The starting design is a 65-residue minibinder that lays two helices across a largely helical face of its target, a DUF924 domain-containing protein from Pseudomonadota. All structures and binding effects described here are computed rather than measured, and may be mistaken.

Target sequence: MTEPPSIRDTLDFWFLPLSDPGHGKPREIWWKSTPDFDAETASRFGAAIERAVAGGLDAWKASPEGTLALILLCDQFPRNCFRRSARAFCGDAKALEVARLALARLYPAAFAPTVRLFFYMPFGHSEALADQHLACALFDTIGGEENLKSAAEHRDVVARFGRFPHRNEVLGRPSTPEELDYLRNANRYGQ

Starting binder sequence: MDADALSEQEAILSALIGIVEKSGSSESTEEAVEILREMGDIVSADPESEITKRYFAALDSVKPR

The predicted pose of the binder on its target:
């Protein structure tokens, strides 16, 4: 019987269940995924992503856990499911809405720093400079050299271009000459 | 709510307030201000705390003229 995924199913998929010795610990697959993990994400959660983005799971906003699961469905899972596609970003506006609500309710405080990171990632994915400043300040509360470096790099790109030039092609946005020069130099450092 | 959870709540709130304290009214602070305005009920639950005083001082510094 294929029931729709629950809040618990969503969190256990991303963070592993309590019974797993890896539960709640950093996972390399978050940053370096595999085709199999992406396919599993799409198979188990594809319909839930669509429903979440459309507001059909908004009842999940009633708890810290439900809010986190909703953010994952809107911010993280589309990036796994829709590589090299504008659809990777289809939930970003919804994820920001939910992440703002979570901050206003202080929901991230209920979670360990490794998990709390995912409440803040929607702000780091935003092409709005105010959101980027939020991301930097919030990641600073978690700490970690790589988190701080990544947040600052995202902020600096948005401060410079007003957007992420790497998204231009899939979004059908013409790049400026300066953005094209930036993209060429980034490719030359890509080893 | 235990002491660890209260400490983490204060860290998040302080980060939001800190954005406004550093930059005042600008494009870079507008989102933090918007979130803080929605937190009045939570913050007002402890009206005597130093973080609550910072909260209101920060919002007073950026209110429309």
């Amino acid at each position: 019987m294929t029931e729709p995924p629950s809040i618990r199913d969503t969190l256990d998929f991303w963070f592993l269940p309590l019974s797993d010795p890896g539960h709640g610990k950093p996972r390399e697959i978050w940053w370096k995924s595999t085709p199999d993990f992406d396919a599993e994400t799409a198979s188990r959660f594809g319909a839930a992503i669509e429903r979440a983005v459309a507001g059909g799971l908004d009842a999940w906003k009633a708890s810290p856990e439900g809010t986190l699961a909703l953010i994952l469905l809107c911010d993280q899972f589309p990036r796994n499911c829709f590589r090299r596609s504008a659809r990777a970003f289809c939930g970003d506006a919804k994820a920001l809405e939910v992440a703002r609500l979570a901050l206003a309710r202080l929901y991230p405080a209920a979670f360990a720093p490794t998990v709390r990171l995912f409440f803040y990632m929607p702000f780091g994915h935003s092409e709005a400079l105010a959101d980027q400043h939020l991301a930097c300040a919030l990641f600073d509360t978690i700490g970690g050299e790589e988190n701080l470096k990544s947040a600052a790099e995202h902020r600096d790109v948005v401060a410079r271009f007003g957007r992420f030039p790497h998204r231009n092609e899939v979004l059908g946005r013409p790049s400026t000459p300066e953005e094209l020069d930036y993209l060429r130099n980034a490719n030359r450092y890509g080893q | 709510m235990d002491a660890d959870a209260l400490s983490e709540q204060e860290a998040i709130l302080s980060a939001l307030i800190g954005i406004v304290e550093k930059s005042g009214s600008s494009e870079s602070t507008e989102e933090a201000v918007e979130i803080l305005r929605e937190m009045g009920d939570i913050v007002s639950a402890d009206p005597e705390s130093e973080i609550t005083k910072r909260y209101f001082a920060a919002l007073d510094s950026v209110k429309p003229r």

In what follows, residues numbered 100 or higher belong to the target, and lower numbers belong to the binder. On the binder's first helix, Glu8 forms a salt bridge with Arg116, Gln9 and Ile12 lie against the patch around Leu106 and Ala109, and Ala15 and Ile19 meet Ala137, with Ile19 also reaching Leu134. On the second helix, Ser28 touches His133, while Glu31 pairs with Arg100 close to the negatively charged Asp131. Ile35, Met39 and Ile42 follow on successive turns, covering the target from Arg100 to Leu106.

The first variant changes Glu8 to Ala, Ser25 to Asn and Met39 to Ser, and the result is a predicted loss. Ala8 still touches the target's Ala109 but gives up the salt bridge to Arg116. Ser39 stays beside Ala104 but falls short of Leu106, which the binder's Leu13 now contacts. Position 25, in a loop, has no lasting contact in either form. The missing charge pair or the shorter side chain at 39 could be responsible, and the starting design remains the running best.

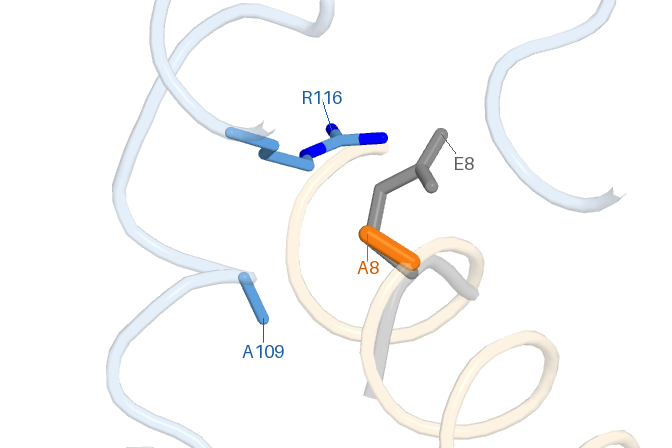
Glu8 to Ala beside target Ala109 and Arg116, with the old side chain in gray, the new one in orange and target residues in blue. In every panel, a dashed line is a polar contact in that particular model; the description keeps to bonds found in a majority of the models.

Changing Ala5 to Gln, Glu30 to Gln and Glu31 to Leu brings a predicted gain. Gln5 rests against Ala109 and Ala110, where alanine only grazed Ala109, and Gln30 has no steady partner. Leu31 keeps the contacts with Ala130 and Leu134 and puts a neutral side chain next to Asp131, while the binder's Glu34 takes over the salt bridge to Arg100. Ser28 slips away from His133, and Ile35 from Leu134. Relief of charge repulsion at a partly nonpolar site is a plausible explanation, though this variant cannot separate the three replacements. All are carried forward in the new running best.

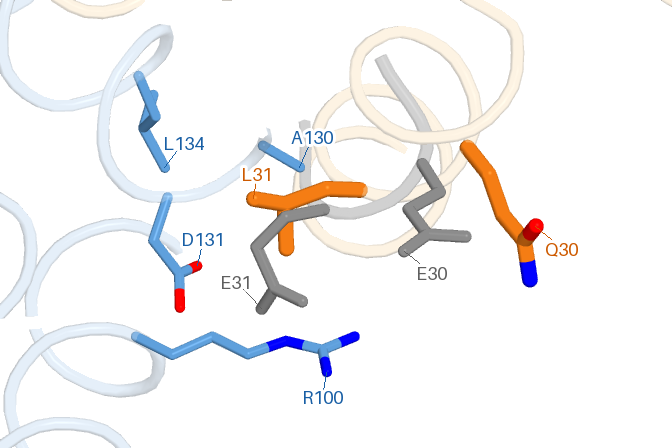
Glu31 to Leu and Glu30 to Gln, with target Arg100, Ala130, Asp131 and Leu134.

Applied to this new background, Glu8 to Ala, Ser25 to Asn and Met39 to Ser leave the prediction about level. The contacts of position 8 with Arg116 and position 39 with Leu106 disappear again, and Asn25 stays clear of the target. This time Ser39 makes a hydrogen bond to the backbone of Ala104, which may offset the lost packing. The replacements are not kept, but they show that an effect can depend on the rest of the binder.

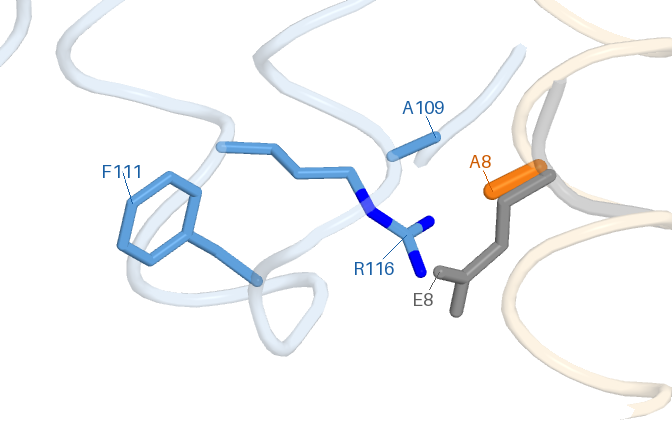
Glu8 to Ala, with target Ala109, Phe111 and Arg116.

Two loop replacements, Asp2 to Ser and Ser25 to Asn, make no appreciable predicted difference. Position 2 remains off the interface, Asn25 now touches His133, and the salt bridge between Glu34 and Arg100 is lost. These shifts may cancel, or each may matter little. The running best is unchanged.

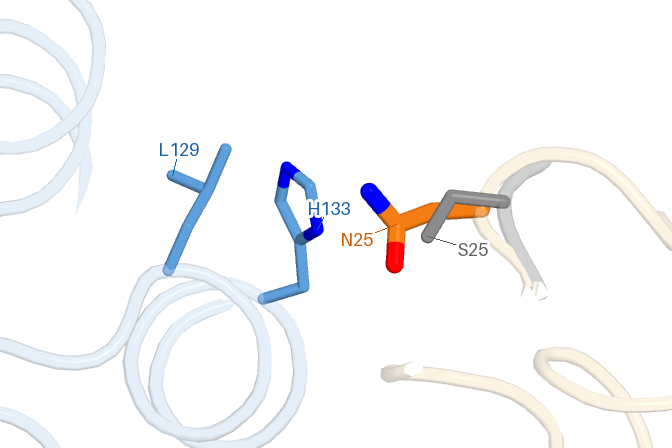
Ser25 to Asn, with target Leu129 and His133.

Glu34 to Arg, Ile35 to Val and Ile42 to Leu together produce a large predicted loss. Arg34 cannot pair with the like-charged Arg100 and finds no other partner. Val35, one carbon smaller than isoleucine, holds Leu103 but lets go of Arg100 and Ala104. Leu42 preserves the contacts with Arg105 and Leu106, so the charge reversal and the thinner packing at 35 are the likelier causes.

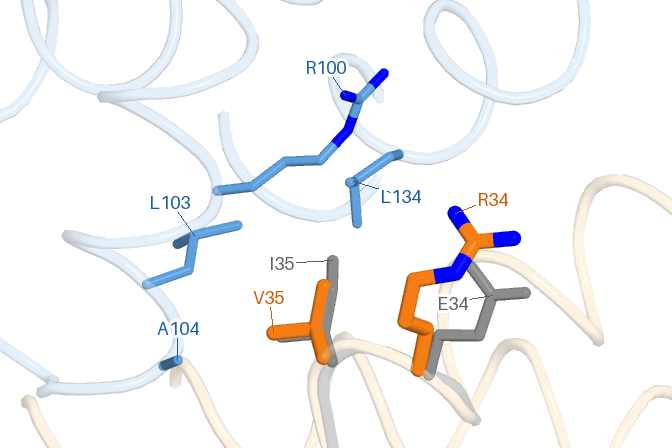
Ile35 to Val and Glu34 to Arg, with target Arg100, Leu103, Ala104 and Leu134.

A large predicted loss also follows Leu31 to Glu combined with Met39 to Ser. Glu31 takes Arg100 back from Glu34, returning a negative charge to the neighborhood of Asp131. Ser39 trades packing against Ala104 and Leu106 for a hydrogen bond to the Ala104 backbone. Since Ser39 is tolerated in an earlier variant of this same running best, the result points toward leucine being preferable to glutamate at 31.

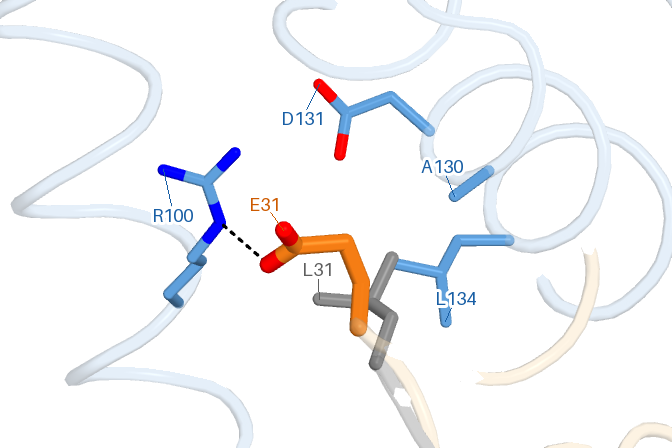
Leu31 to Glu, with target Arg100, Ala130, Asp131 and Leu134.

With Ile12 to Leu, Ile19 to Met and Glu34 to Tyr, the predicted loss is large. Leu12 keeps Leu106 and Pro108 but shifts from Ala109 to Leu103, and the neighboring Ala11 loses the target's Thr141. Met19 adds His133 to its existing partners, Ser28 also reaches His133, and Tyr34 gives up the bridge to Arg100. The added contacts do not compensate. Side-chain shape on the first helix may matter as much as hydrophobicity, although the tyrosine could also contribute.

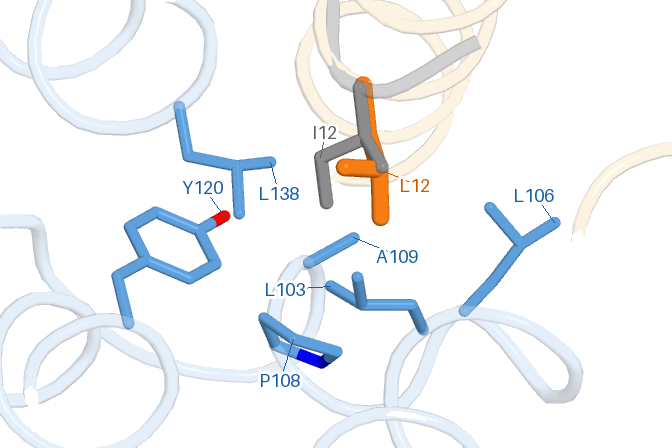
Ile12 to Leu, with target Leu103, Leu106, Pro108 and Ala109 among the surrounding residues.

The variant carrying Ile19 to Lys, Leu31 to Ile and Ile42 to Ala shows a large predicted loss. Lys19 keeps Ala137 but leaves Leu134 for His133. Ile31, branched closer to the backbone than leucine, contacts Arg100 instead of Ala130, Asp131 and Leu134. Ala42 loses Arg105 and only skims Ala104 and Leu106. Each replacement removes packing, and the withdrawal of both 19 and 31 from the nonpolar Leu134 may be especially costly.

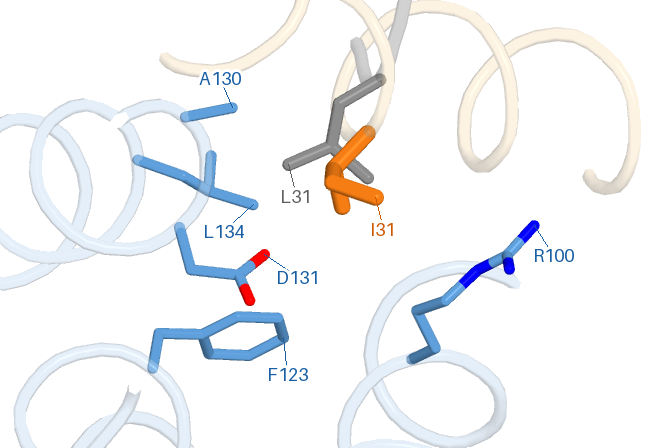
Leu31 to Ile, with target Arg100, Phe123, Ala130, Asp131 and Leu134.

Changing Gln5 to Arg, Glu27 to Asp and Glu38 to Tyr leads to a large predicted loss. Arg5 retains Ala109 and Ala110, and position 27 stays at the fringe of Ala130. Glu38 forms a salt bridge with Arg100 in this comparison, whereas Tyr38 merely brushes Ala104, and Ile42 also loses Arg105. Removing an acid and adding a base may suit this arginine-bearing surface poorly.

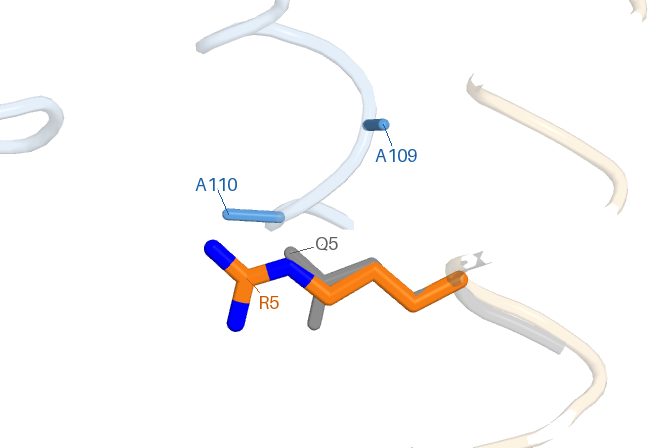
Gln5 to Arg, with target Ala109 and Ala110.

For Glu27 to Gly, Ile35 to Leu and Met39 to Gln, the outcome is a large predicted loss. Leu35 keeps Leu103 and Ala104 but not Arg100, and Leu31 parts from Asp131. Gln39 preserves methionine's contacts and adds a hydrogen bond to the Leu103 backbone, while Glu38 gains Ala104. These modest shifts do not readily explain so large an effect. Glycine may destabilize the helix, or a polar amide may be unfavorable against Leu106.

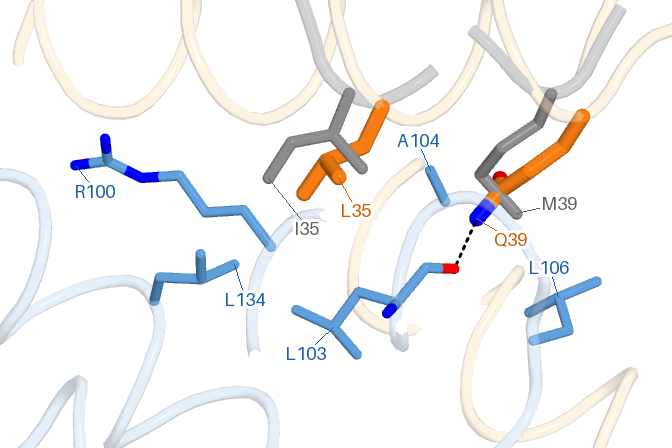
Ile35 to Leu and Met39 to Gln, with target Arg100, Leu103, Ala104, Leu106 and Leu134.

Gln9 to Tyr paired with Glu34 to Tyr gives a large predicted loss. Tyr9 contacts Leu106 but no longer Ala109, and Gln5 comes away from Ala109 and Ala110, suggesting that the ring disturbs the seating of the first helix. Tyr34 again forfeits the bridge to Arg100, and a new contact between Glu38 and Ala104 does not make up the difference.

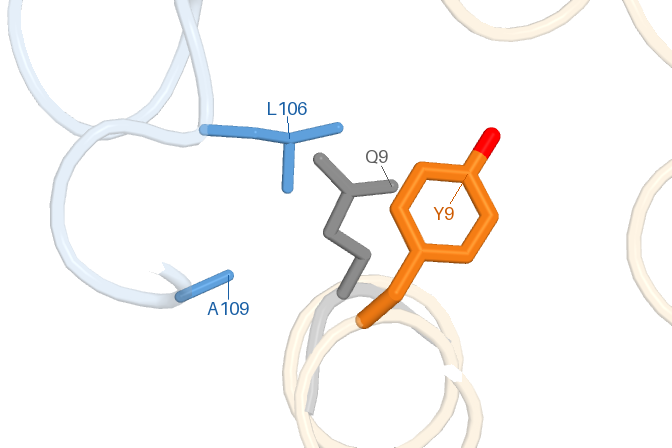
Gln9 to Tyr, with target Leu106 and Ala109.

Ser7 to Ala paired with Glu8 to Ala yields a predicted gain. Position 7 has no steady target contact before or after, and Ala8 keeps Ala109 while losing the salt bridge to Arg116, so the contacts do not explain the improvement. Alanine's strong preference for helices may stabilize this stretch of the binder. Both replacements enter the running best.

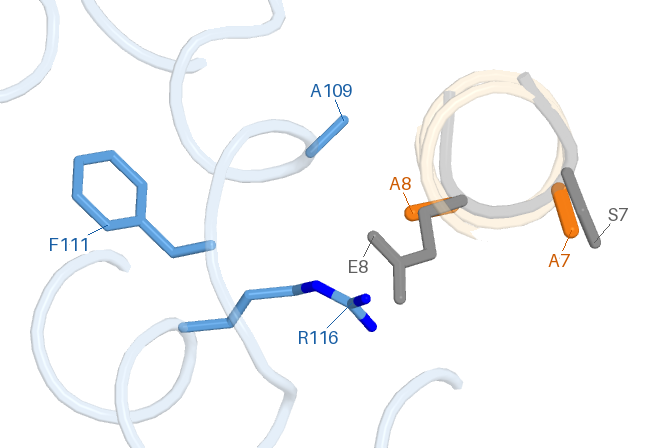
Glu8 to Ala and Ser7 to Ala, with target Ala109, Phe111 and Arg116.

After Ser28 to Ala and Glu34 to Asp, predicted binding is essentially unchanged. Ala28 settles against Ala130 and His133, which serine only grazed, while the shorter Asp34 no longer bridges to Arg100. As in the variant with two loop replacements, that bridge is lost at no net cost while a contact forms at His133. Neither replacement is kept.

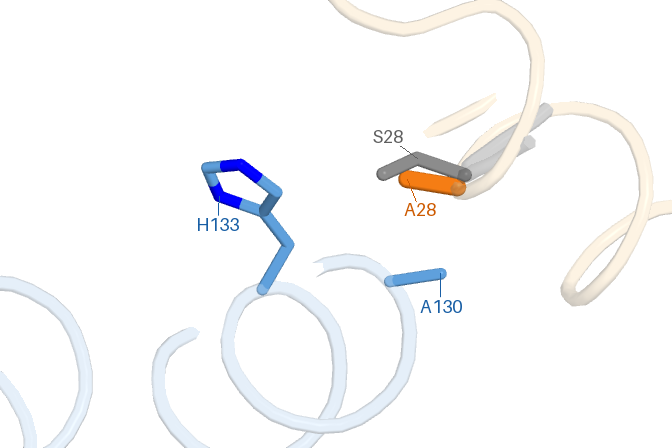
Ser28 to Ala, with target Ala130 and His133.

Combining Ala8 to Asp with Met39 to Phe results in a large predicted loss. Asp8 restores a salt bridge to Arg116, Phe39 adds Leu103 to its contacts with Ala104 and Leu106, and Glu38 reaches Ala104. Nothing in these added contacts accounts for the outcome. Aspartate's poor fit within helices and the rigid bulk of phenylalanine are both possible causes.

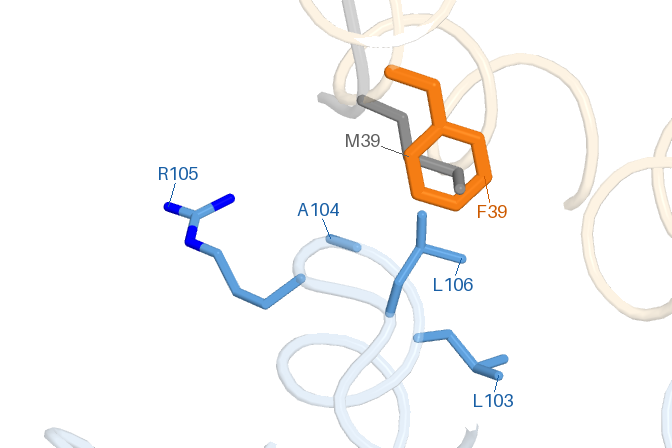
Met39 to Phe, with target Leu103, Ala104, Arg105 and Leu106.

Gln9 to Tyr, Ile19 to Val and Glu27 to Asp amount to a predicted loss. Tyr9 again leaves Ala109, and Ile12 loses both Leu106 and Ala109. The smaller Val19 holds Leu134 but not Ala137, while Asp27 remains peripheral. Although Ser28 gains Ala130 and Ile42 gains Ala104, looser packing along the first helix appears to outweigh them.

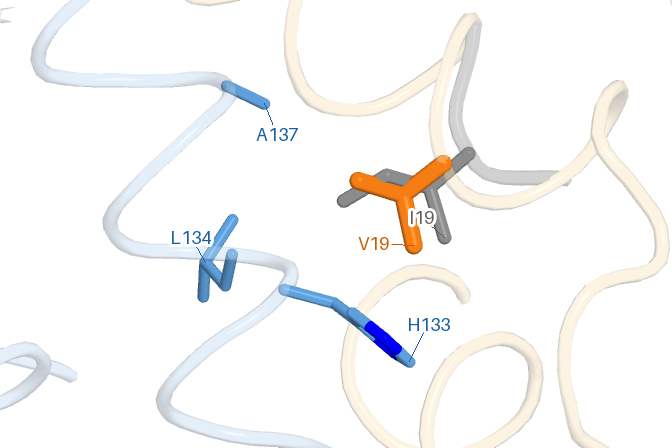
Ile19 to Val, with target His133, Leu134 and Ala137.

The variant with Gln9 to Ile and Ser28 to Tyr registers a predicted loss. Ile9 keeps the same partners as glutamine, but Ile12 loses Ala109. Tyr28 extends to Leu129 and His133, and nearby Leu31 shifts from Ala130 to Phe123. Each new side chain may be displacing a well-seated neighbor one helical turn away.

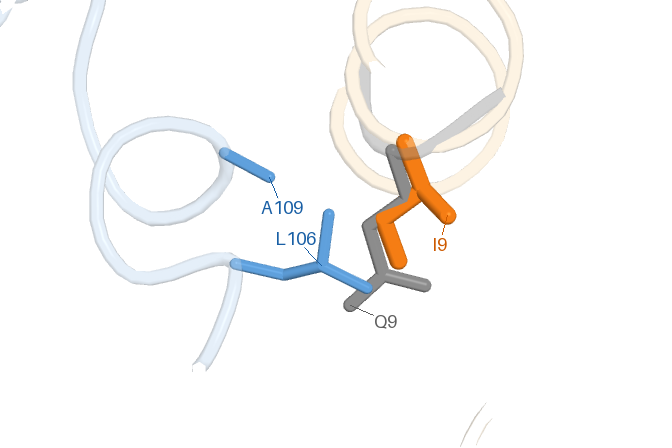
Gln9 to Ile, with target Leu106 and Ala109.

Changing Gln5 to Leu, Ile12 to Phe and Leu31 to Met causes a large predicted loss. In the running best, Gln5 meets Ala109 and Ala110, Ile12 sits against Leu106, Pro108 and Ala109, and Leu31 lies among Arg100, Ala130, Asp131 and Leu134. The variant cannot be placed reliably on the target, so its contacts are unknown. Crowding by the ring at 12 is one possibility, but any of the replacements could contribute.

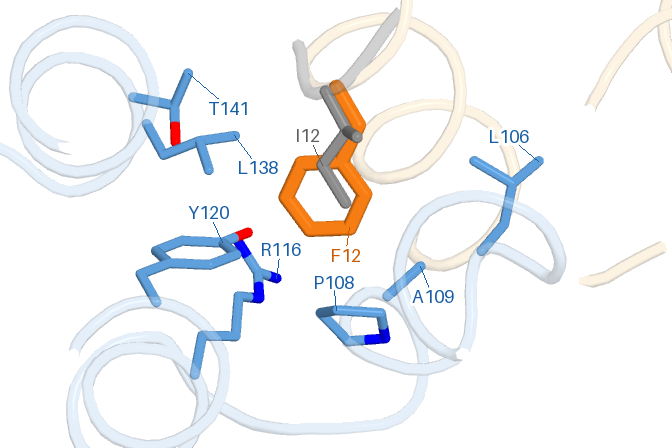
Ile12 to Phe, with target Leu106, Pro108, Ala109 and Tyr120 among the surrounding residues.

The best design overall carries Ala5 to Gln, Ser7 to Ala, Glu8 to Ala, Glu30 to Gln and Glu31 to Leu. It represents a predicted gain over the start, and its interface is modelled with confidence.

Final binder sequence: MDADQLAAQEAILSALIGIVEKSGSSESTQLAVEILREMGDIVSADPESEITKRYFAALDSVKPR

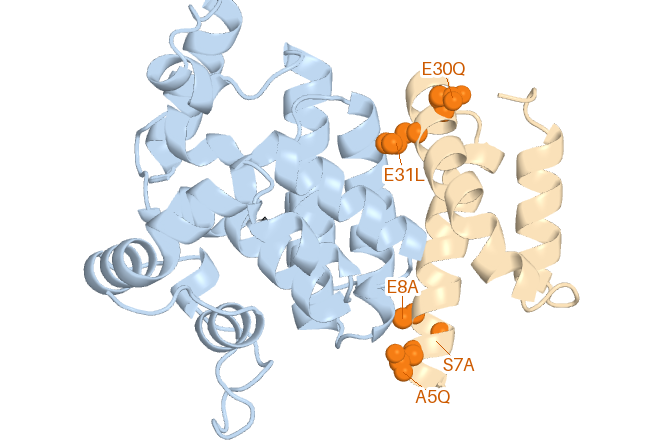
The final complex, with the target in pale blue, the binder in pale orange and side chains that differ from the start as orange spheres.

The predictions favor a binder that covers the target's nonpolar patches around Leu106 and Leu134 with closely fitting aliphatic side chains. Ile12 and Ile19 carry the first helix's interface, supported by small alanines at 8, 11 and 15 and by glutamines at 5 and 9 beside Ala109. On the second helix, the favored arrangement is a neutral leucine at 31 next to Asp131, isoleucine at 35 against Leu103 and Ala104, flexible methionine at 39 reaching Leu106, and isoleucine at 42 against Arg105. Acidic residues at 34 and 38 suit the neighborhood of Arg100, although the bridge from 34 is not indispensable, and alanines at 7 and 8 are preferred to keeping the bridge to Arg116.

Because replacements come in groups, the cautions for individual positions are inferences. The predictions disfavor an acid at 31, arginine or tyrosine in place of the acids near Arg100, aromatic rings at 9, 12, 28 or 39, and glycine or aspartate in place of helix-friendly residues at 27 or 8, respectively. Even conservative swaps at 12, 19, 31 and 35 appear only in variants with predicted losses, so the predictions favor preserving side-chain shape at these positions over simply adding contacts.